Reshaping a nanobody against a Rhizobium RelE/ParE family toxin

A phenylalanine on a strand near the start of the target chain lay at the centre of this site, with nonpolar side chains from the starting nanobody gathered around it. The target was a RelE/ParE family toxin from a type II toxin-antitoxin system of Rhizobium. All structures and binding outcomes described here were computed predictions, not measurements.

The target sequence was: MIALEFDKRFRKAVIALDDESRRRAQKALKLFMENPRHPSLNFEVVLSSANYFTILVDRSRRILLEAIDVKIYRVFDIGSHDYIYRKYG

The starting binder, a nanobody of 124 residues, was: QVQLVESGGGLVQAGGSLRLSCAASRRTDSIITMAWFRQAPGKEREFVAKILVVFGFITYGDSVKGRFTISRDKGKNTVYLQMDSLKPEDTAVYYCAASEYFYQSNTEEGFSYWGQGTQVTVSS

Predicted starting complex, target first:
Amino acid sequence: MIALEFDKRFRKAVIALDDESRRRAQKALKLFMENPRHPSLNFEVVLSSANYFTILVDRSRRILLEAIDVKIYRVFDIGSHDYIYRKYG
Amino acid sequence: QVQLVESGGGLVQAGGSLRLSCAASRRTDSIITMAWFRQAPGKEREFVAKILVVFGFITYGDSVKGRFTISRDKGKNTVYLQMDSLKPEDTAVYYCAASEYFYQSNTEEGFSYWGQGTQVTVSS
């Protein structure tokens, strides 16, 4: 069973989202906890040495995750593909 | 390190309402989930409601859905449980719980911090 921890950076960013984008982020994280390999998430490595991964929220946005432990992920940030890979890649 | 203090319990007639409060003492930046559980005499602790403070995502137990409302004070680490249309079977000790994690399961194992509980008694 996957558990989530939320970084302050992500908590602040999610407040700035409109309601639909916030709902999409919630849905993606819920699906990730149920089935991280679900095709719609496109779960992929950003930087393996830091245990950084992304999942898709929608066509324009990804959530940055850090694997802290076997079943625990820290939700770090949300943004465009280019933003995430430039900042964390 | 986090202390949770419940208040607002008491005796109420069936059909009535009560509002419970739970205040967290400190280290509030790390708490992301707060919940209510209840335990009637001779029964196991039952999940009532939880709120994921990041999204305001709320989950209710089936037995209270539609009658109970969980909410939080945005600027404070205080959660509330508004209990309406109370029934004698709602009689229990109500516990506030908190976690630094969000789990999908609604079991007590998902919560690291617990209050001492507040008694709610619903009379016929």
């Amino acid at each position: 069973m996957i558990a989530l921890e939320f970084d302050k950076r992500f908590r602040k960013a999610v407040i700035a989202l409109d309601d639909e984008s916030r709902r999409r982020a919630q849905k993606a994280l819920k699906l990730f906890m149920e089935n991280p390999r679900h095709p719609s998430l496109n779960f992929e490595v950003v930087l393996s040495s830091a245990n950084y991964f992304t999942i898709l929220v929608d066509r324009s946005r990804r959530i940055l995750l850090e694997a802290i432990d076997v079943k625990i992920y820290r939700v770090f940030d949300i943004g465009s593909h280019d933003y995430i890979y430039r900042k964390y890649g | 390190q986090v202390q949770l203090v419940e208040s607002g319990g008491g005796l109420v007639q069936a059909g009535g309402s009560l509002r419970l409060s739970c205040a967290a003492s400190r280290r509030t930046d790390s708490i992301i989930t707060m919940a209510w559980f209840r335990q009637a005499p001779g029964k196991e602790r039952e999940f009532v409601a939880k709120i994921l403070v990041v999204f305001g995502f709320i989950t209710y137990g089936d037995s209270v859905k539609g009658r109970f409302t969980i909410s939080r004070d945005k600027g404070k680490n205080t959660v509330y449980l508004q209990m309406d249309s109370l029934k004698p079977e709602d009689t229990a000790v109500y516990y506030c719980a908190a976690s630094e994690y969000f789990y999908q399961s609604n079991t007590e194992e998902g919560f690291s911090y617990w209050g001492q509980g507040t008694q709610v008694t619903v009379s016929s």

Residues are numbered sequentially along each chain, not by an antibody scheme. At the outset, the binder's CDR1 loop reached the target's Phe6, Lys8 and Arg11. CDR2 lay against Phe6 and the neighbouring helices, while CDR3 ran along the strand from Ala3 to Glu5 and also met Met33 and Ile72. Each candidate was made from the best design so far, the incumbent, and compared with it.

Bearing tyrosine in place of Asp29 in CDR1, the first candidate was predicted to bind with about the same strength. The aspartate had formed a salt bridge with the target's Lys8, whereas the tyrosine rested against that lysine, and both made a backbone hydrogen bond to the target's Arg11. Packing apparently made up for the lost charge pair. The starting design remained the incumbent.

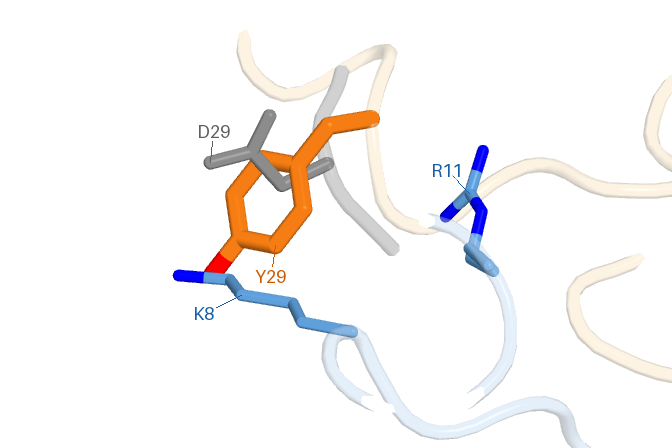
Tyrosine (orange) in place of the binder's Asp29 (gray), with the target's Lys8 and Arg11 in blue. These views use one predicted model apiece and draw its polar contacts as dashes; the text follows the consensus of the predictions, so the two can differ.

The candidate with leucine in place of Ile32, also in CDR1, was predicted to underperform the incumbent. Isoleucine had leaned on the target's Phe6, but the variant could not be placed on the target with confidence, so its contacts offered no explanation. The change was dropped.

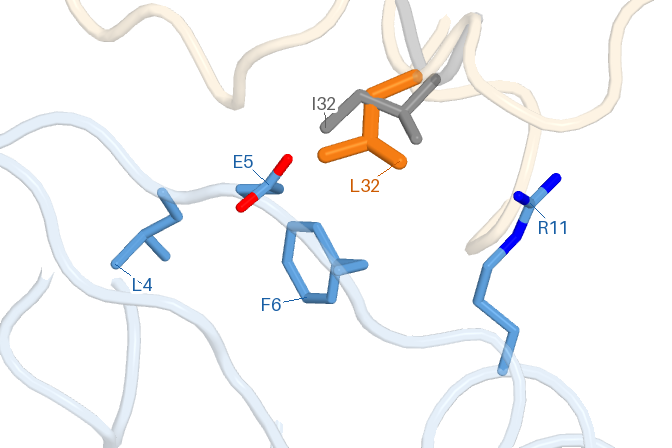
Leucine in place of Ile32, laid onto the earlier design's pose, with the target's Leu4, Glu5, Phe6 and Arg11.

Against the incumbent, aspartate in place of Phe57 in CDR2, together with glutamate in place of Ser105 in CDR3, was predicted to make a better binder. The phenylalanine had only grazed the target's Gln26 and Lys30, while the aspartate formed a hydrogen bond with the first and a salt bridge with the second. Glu105 settled against the target's Met1, where serine had found no steady partner, and the binder's Val54 lost touch with the target's Arg11. A polar residue plausibly suited those polar helix side chains, but neither change could be credited alone. Both were carried forward.

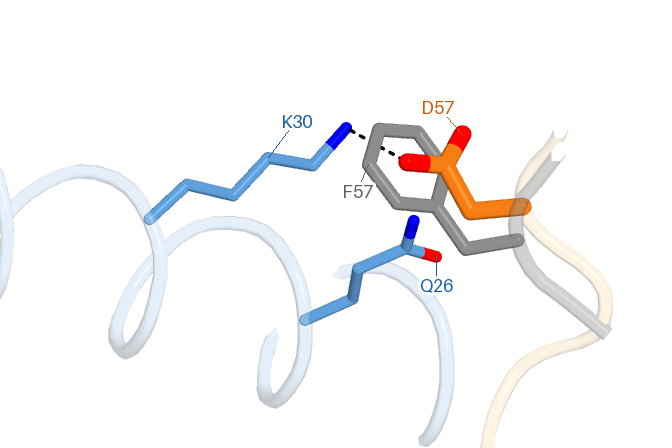
Aspartate in place of Phe57, with the target's Gln26 and Lys30.

My read of the prediction for serine in place of Tyr103 in CDR3 was a probable loss in affinity. The tyrosine had covered Ala3 on the target's strand, and the serine made no lasting contact. Alanine projects very little, so a long side chain may have been needed to reach it. Tyr103 stayed.

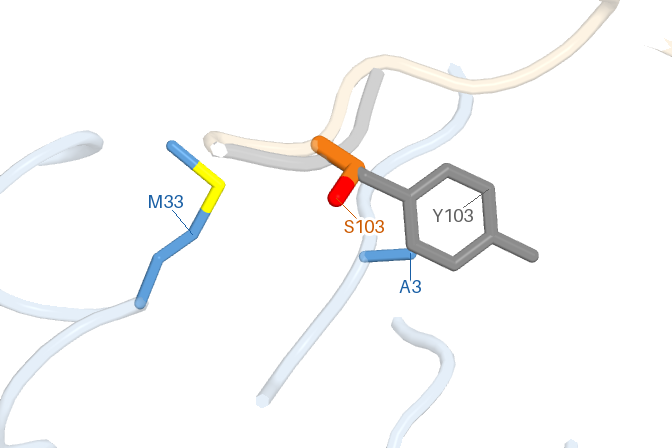
Serine in place of Tyr103, with the target's Ala3 and Met33.

Leucine in place of Ile32, now made in the new incumbent, seemed to diminish the predicted affinity. This time the leucine lay against the target's Phe6 as isoleucine had, and the binder's Val54 regained its contact with the target's Arg11. Those contacts did not account for the loss, although leucine's different branching may have fitted the space poorly. The incumbent stood.

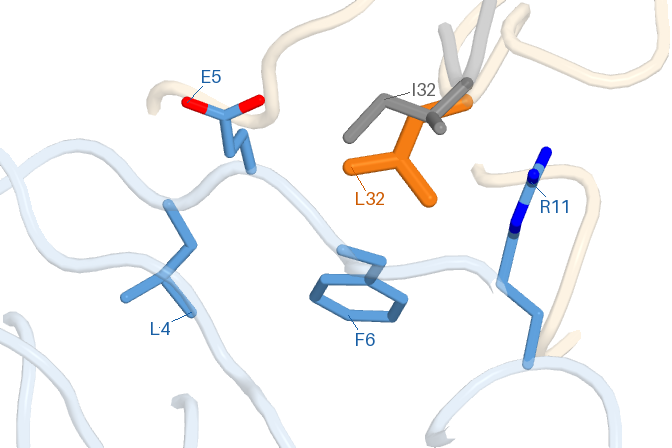
Leucine in place of Ile32, with the target's Leu4, Glu5, Phe6 and Arg11.

What tyrosine in place of Gln104 in CDR3 produced was weaker predicted binding. Glutamine had rested on Met33 in a target helix, and no reliable arrangement emerged for the variant. A rigid aromatic ring may have been hard to accommodate there, though that was only a guess. The change was set aside.

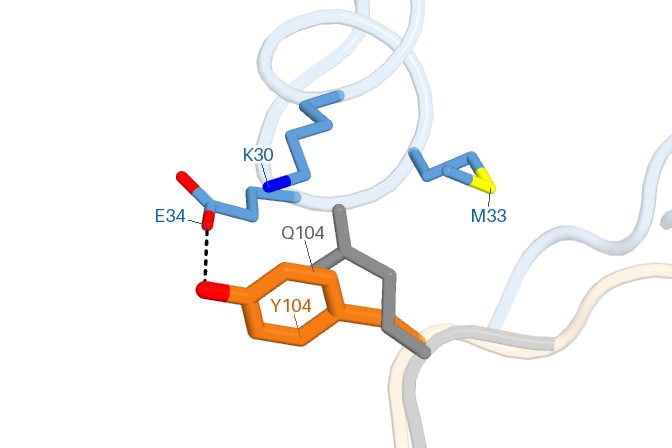
Tyrosine in place of Gln104, with the target's Lys30, Met33 and Glu34.

Bearing asparagine in place of Tyr101 in CDR3, the binder was expected to bind far less strongly. The tyrosine had stretched across Glu5 and Ile72, both on target strands, and the variant's placement was uncertain. A short polar amide presumably could not supply the broad surface of the ring. Tyr101 was retained.

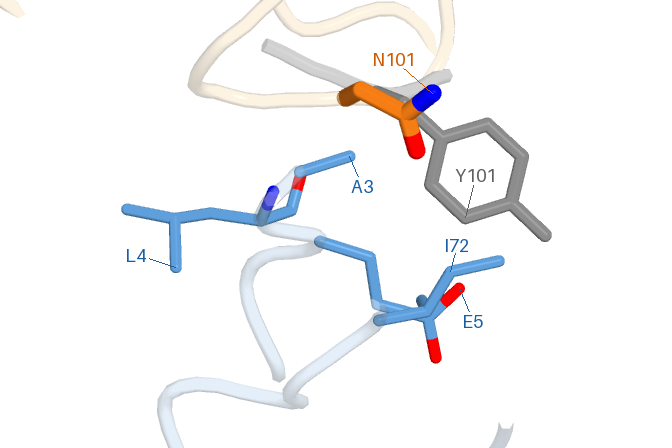
Asparagine in place of Tyr101, laid onto the earlier design's pose, with the target's Ala3, Leu4, Glu5 and Ile72.

The candidate bearing serine in place of Asp57 outperformed the incumbent in the prediction. Serine kept the hydrogen bond to the target's Gln26 and gave up the salt bridge with Lys30, so that charge pair was evidently dispensable. A carboxylate is costly to draw away from water, and a small neutral hydroxyl may have made the hydrogen bond more cheaply. This candidate, still carrying Glu105, became the incumbent.

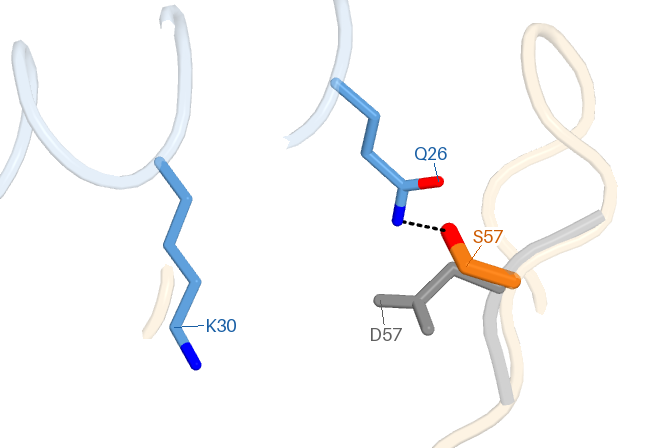
Serine in place of Asp57, with the target's Gln26 and Lys30.

Compared with the incumbent, methionine in place of Ile31 in CDR1 was predicted to leave binding essentially unchanged. Isoleucine had only brushed the target's Arg11, and methionine found no consistent partner. With so little side chain contact, there was probably little to gain or lose. Ile31 stayed.

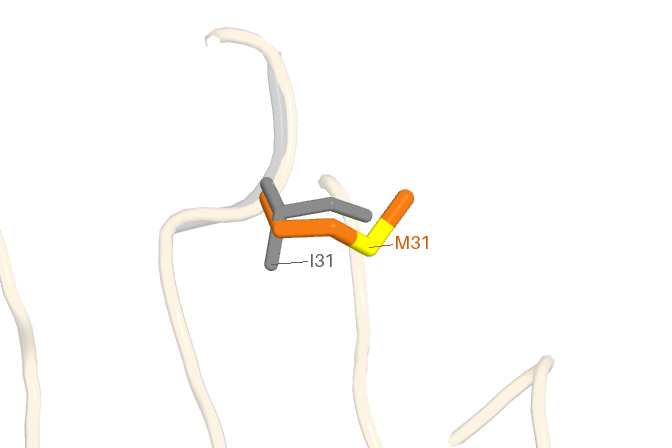
Methionine in place of Ile31, with no target residue near enough to be drawn.

I read the prediction for aspartate in place of Phe102 in CDR3 as a likely loss in affinity. The hydrogen bond between this residue's backbone and that of the target's Leu4 survived, but the packing against the target's Met33 disappeared. The backbone pairing thus appeared to be only part of the position's contribution, and a short charged group was a poor partner for methionine. The change was not kept.

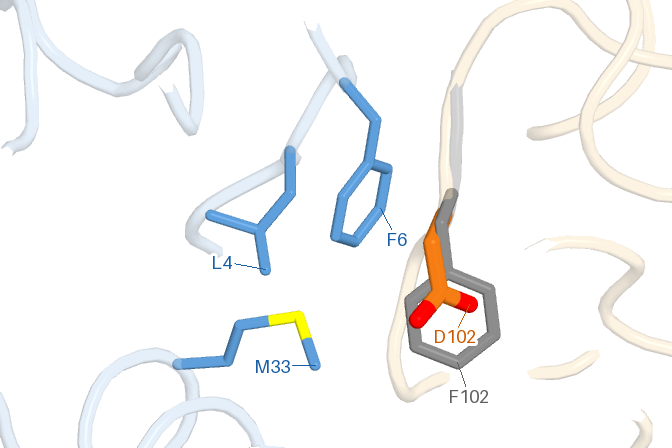
Aspartate in place of Phe102, with the target's Leu4, Phe6 and Met33.

Tryptophan in place of Phe102 seemed to enhance the computed affinity. It preserved the backbone hydrogen bond to the target's Leu4 and the contact with Met33, and it also pressed against Leu4, Phe6 and Lys30. Elsewhere, the binder's Ile31 gained a backbone hydrogen bond to the target's Arg11, and its Tyr101 came to touch Leu4. The larger ring probably filled the space between strand and helix more completely, which agreed with the loss predicted for aspartate. Trp102 joined the incumbent.

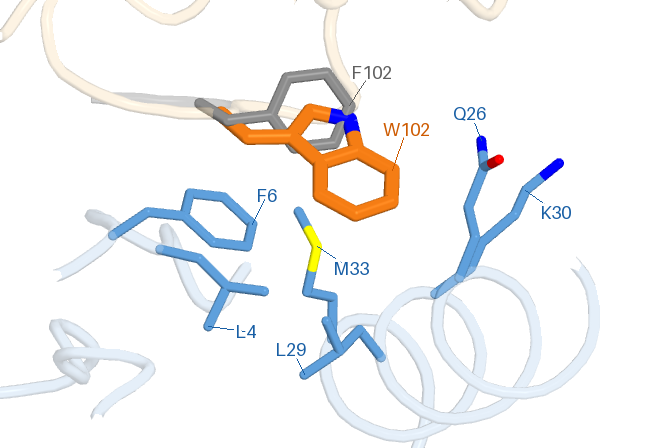
Tryptophan in place of Phe102, with the target's Leu4, Phe6, Gln26, Leu29, Lys30 and Met33.

What leucine in place of Gln104 produced was tighter modelled binding. In this incumbent the glutamine lay against the target's Met1, Lys30 and Met33. Leucine kept the latter two and exchanged Met1 for Glu34, so that it sat wholly on the helix. Lysine and glutamate have hydrocarbon stems beneath their charged tips, and together with methionine these may have made a good bed for an aliphatic side chain. Leu104 was carried forward.

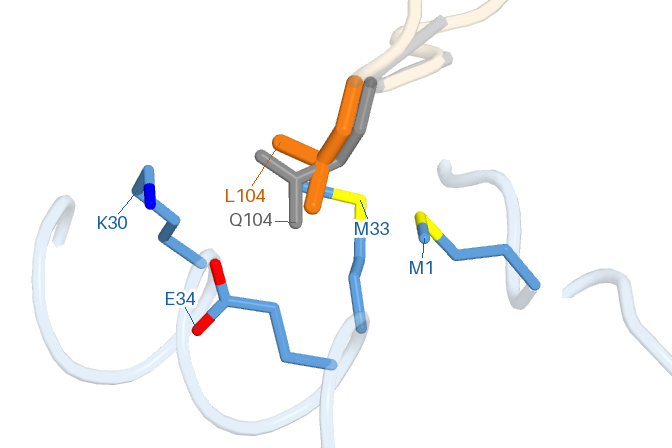
Leucine in place of Gln104, with the target's Met1, Lys30, Met33 and Glu34.

With serine in place of Leu104, the binder was predicted to hold the target less strongly. The packing on the target's Lys30, Met33 and Glu34 gave way to glancing contact with Met1 and Met33. Serine was presumably too small and polar to cover this face of the helix. The incumbent kept its leucine.

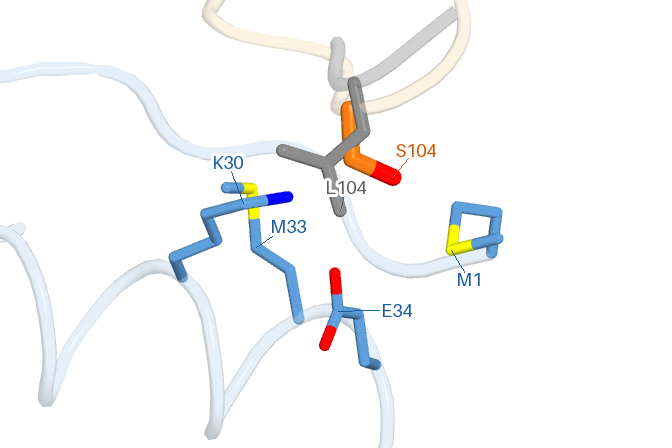
Serine in place of Leu104, with the target's Met1, Lys30, Met33 and Glu34.

The binder bearing aspartate in place of Ser30 in CDR1 was computed to perform much like the incumbent. Both residues merely skimmed the target's Arg11, and no salt bridge formed. Placing an acid near an arginine was evidently not enough to pair them. Ser30 remained.

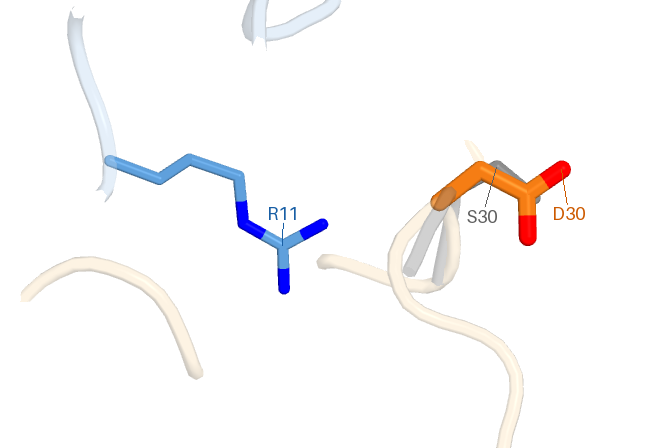
Aspartate in place of Ser30, with the target's Arg11.

Against the incumbent, glutamate in place of Phe55 in CDR2 was predicted to leave a far poorer binder. The phenylalanine had nestled among the target's Phe6, Phe10, Val14, Arg22, Ala25, Gln26 and Leu29, whereas glutamate made only faint contact with Val14, Arg22 and Gln26. The binder's Ile31 also lost its backbone hydrogen bond to Arg11, although its Trp102 gained contact with Leu29. This largely nonpolar pocket likely suited a ring and offered a charge little in return for shedding water. The change was discarded.

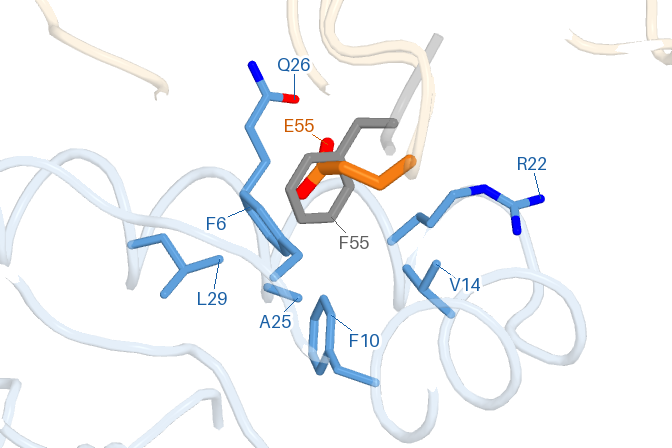
Glutamate in place of Phe55, with the target's Phe6, Phe10, Val14, Arg22, Ala25, Gln26 and Leu29.

My read on tryptophan in place of Val54 in CDR2 was a large loss in predicted affinity. Valine had touched the target's Phe6 and Phe10, and tryptophan reached Arg11 and Val14 as well. The binder's Tyr101 picked up the target's Ala3, but its Ile31 lost the backbone hydrogen bond to Arg11. The bulky ring may have pushed CDR1 out of position, a reminder that wider contact need not mean a better fit. Val54 was retained.

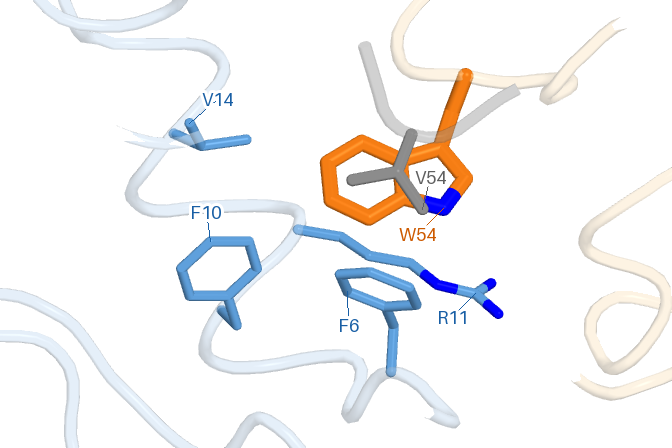
Tryptophan in place of Val54, with the target's Phe6, Phe10, Arg11 and Val14.

Tryptophan in place of Leu104 seemed to diminish the modelled affinity greatly. It still met the target's Lys30 and Glu34 and reached Met1, but it lost leucine's contact with Met33. Taken with the results for tyrosine, glutamine and serine, this suggested a site suited to a medium-sized nonpolar side chain seated on the methionine. Leu104 stayed.

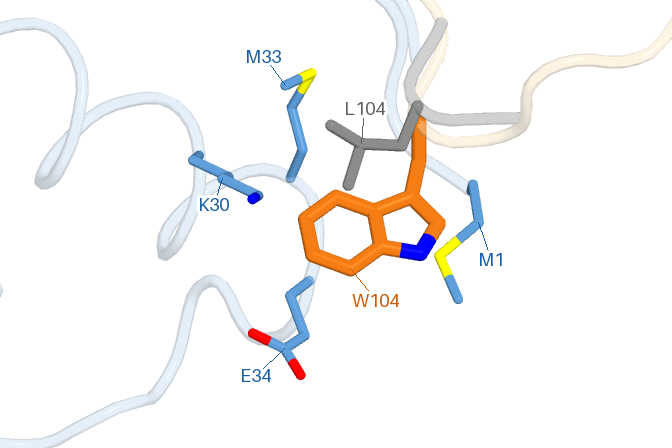
Tryptophan in place of Leu104, with the target's Met1, Lys30, Met33 and Glu34.

What alanine in place of Ile32 produced was tighter predicted binding. Despite its size, alanine kept the contact with the target's Phe6. The binder's Ser30 gained a backbone hydrogen bond to the target's Arg11, and its Val54 now reached Arg11 and Val14. Trimming the side chain may have let CDR1 and CDR2 settle closer to the target, which leucine, as bulky as isoleucine, would not have allowed. Ala32 was adopted.

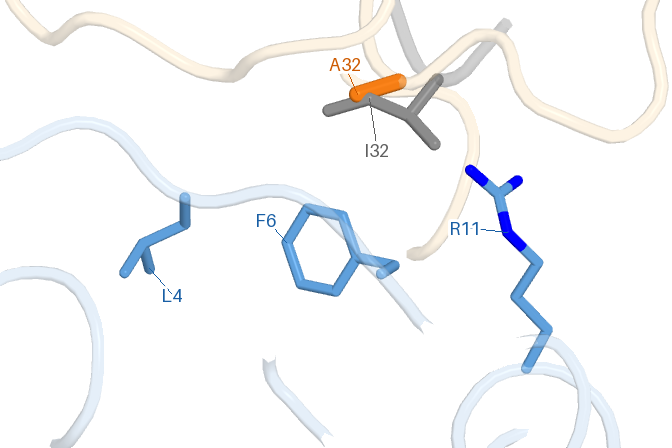
Alanine in place of Ile32, with the target's Leu4, Phe6 and Arg11.

That candidate was the best design overall, with a confidently modelled interface and far better predicted binding than the start. It carried alanine in place of Ile32, serine in place of Phe57, tryptophan in place of Phe102, leucine in place of Gln104 and glutamate in place of Ser105.

Its sequence was: QVQLVESGGGLVQAGGSLRLSCAASRRTDSIATMAWFRQAPGKEREFVAKILVVFGSITYGDSVKGRFTISRDKGKNTVYLQMDSLKPEDTAVYYCAASEYWYLENTEEGFSYWGQGTQVTVSS

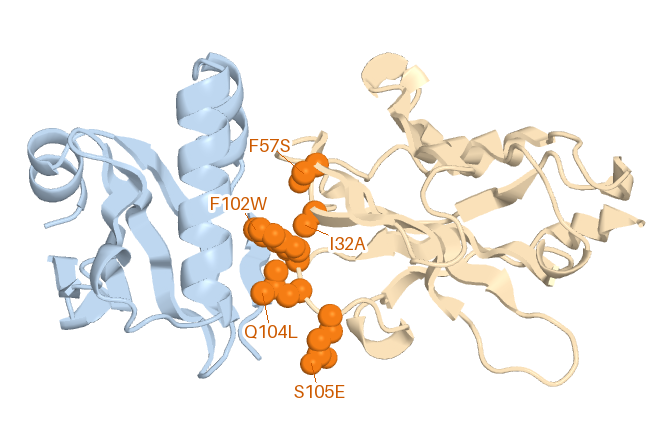
The whole final complex, with the target in pale blue, the binder in pale orange and the side chains that differ from the start as orange spheres.

Against this target, the predictions favored an interface carried by aromatic side chains. The binder's Phe55 filled the pocket between the target's Phe6 and its helices, and Trp102 spanned strand and helix while pairing its backbone with the target's Leu4. The binder's Tyr101 and Tyr103 covered the target's strands. Around these anchors, modest size was preferred: alanine at binder position 32, valine at 54, a small neutral hydrogen bonding residue at 57 and leucine at 104. Glu105 was never tested alone, and the side chain changes tried at 29, 30 and 31 made little difference in a stretch that held the target's Arg11 through backbone hydrogen bonds.

The predictions disfavored charged or small polar residues in place of the aromatic anchors, above all at binder positions 55 and 101. They also disfavored leucine at 32, tryptophan at 54, and either a large ring or serine at 104. Of the places where tryptophan was tried, only position 102 was predicted to reward its bulk.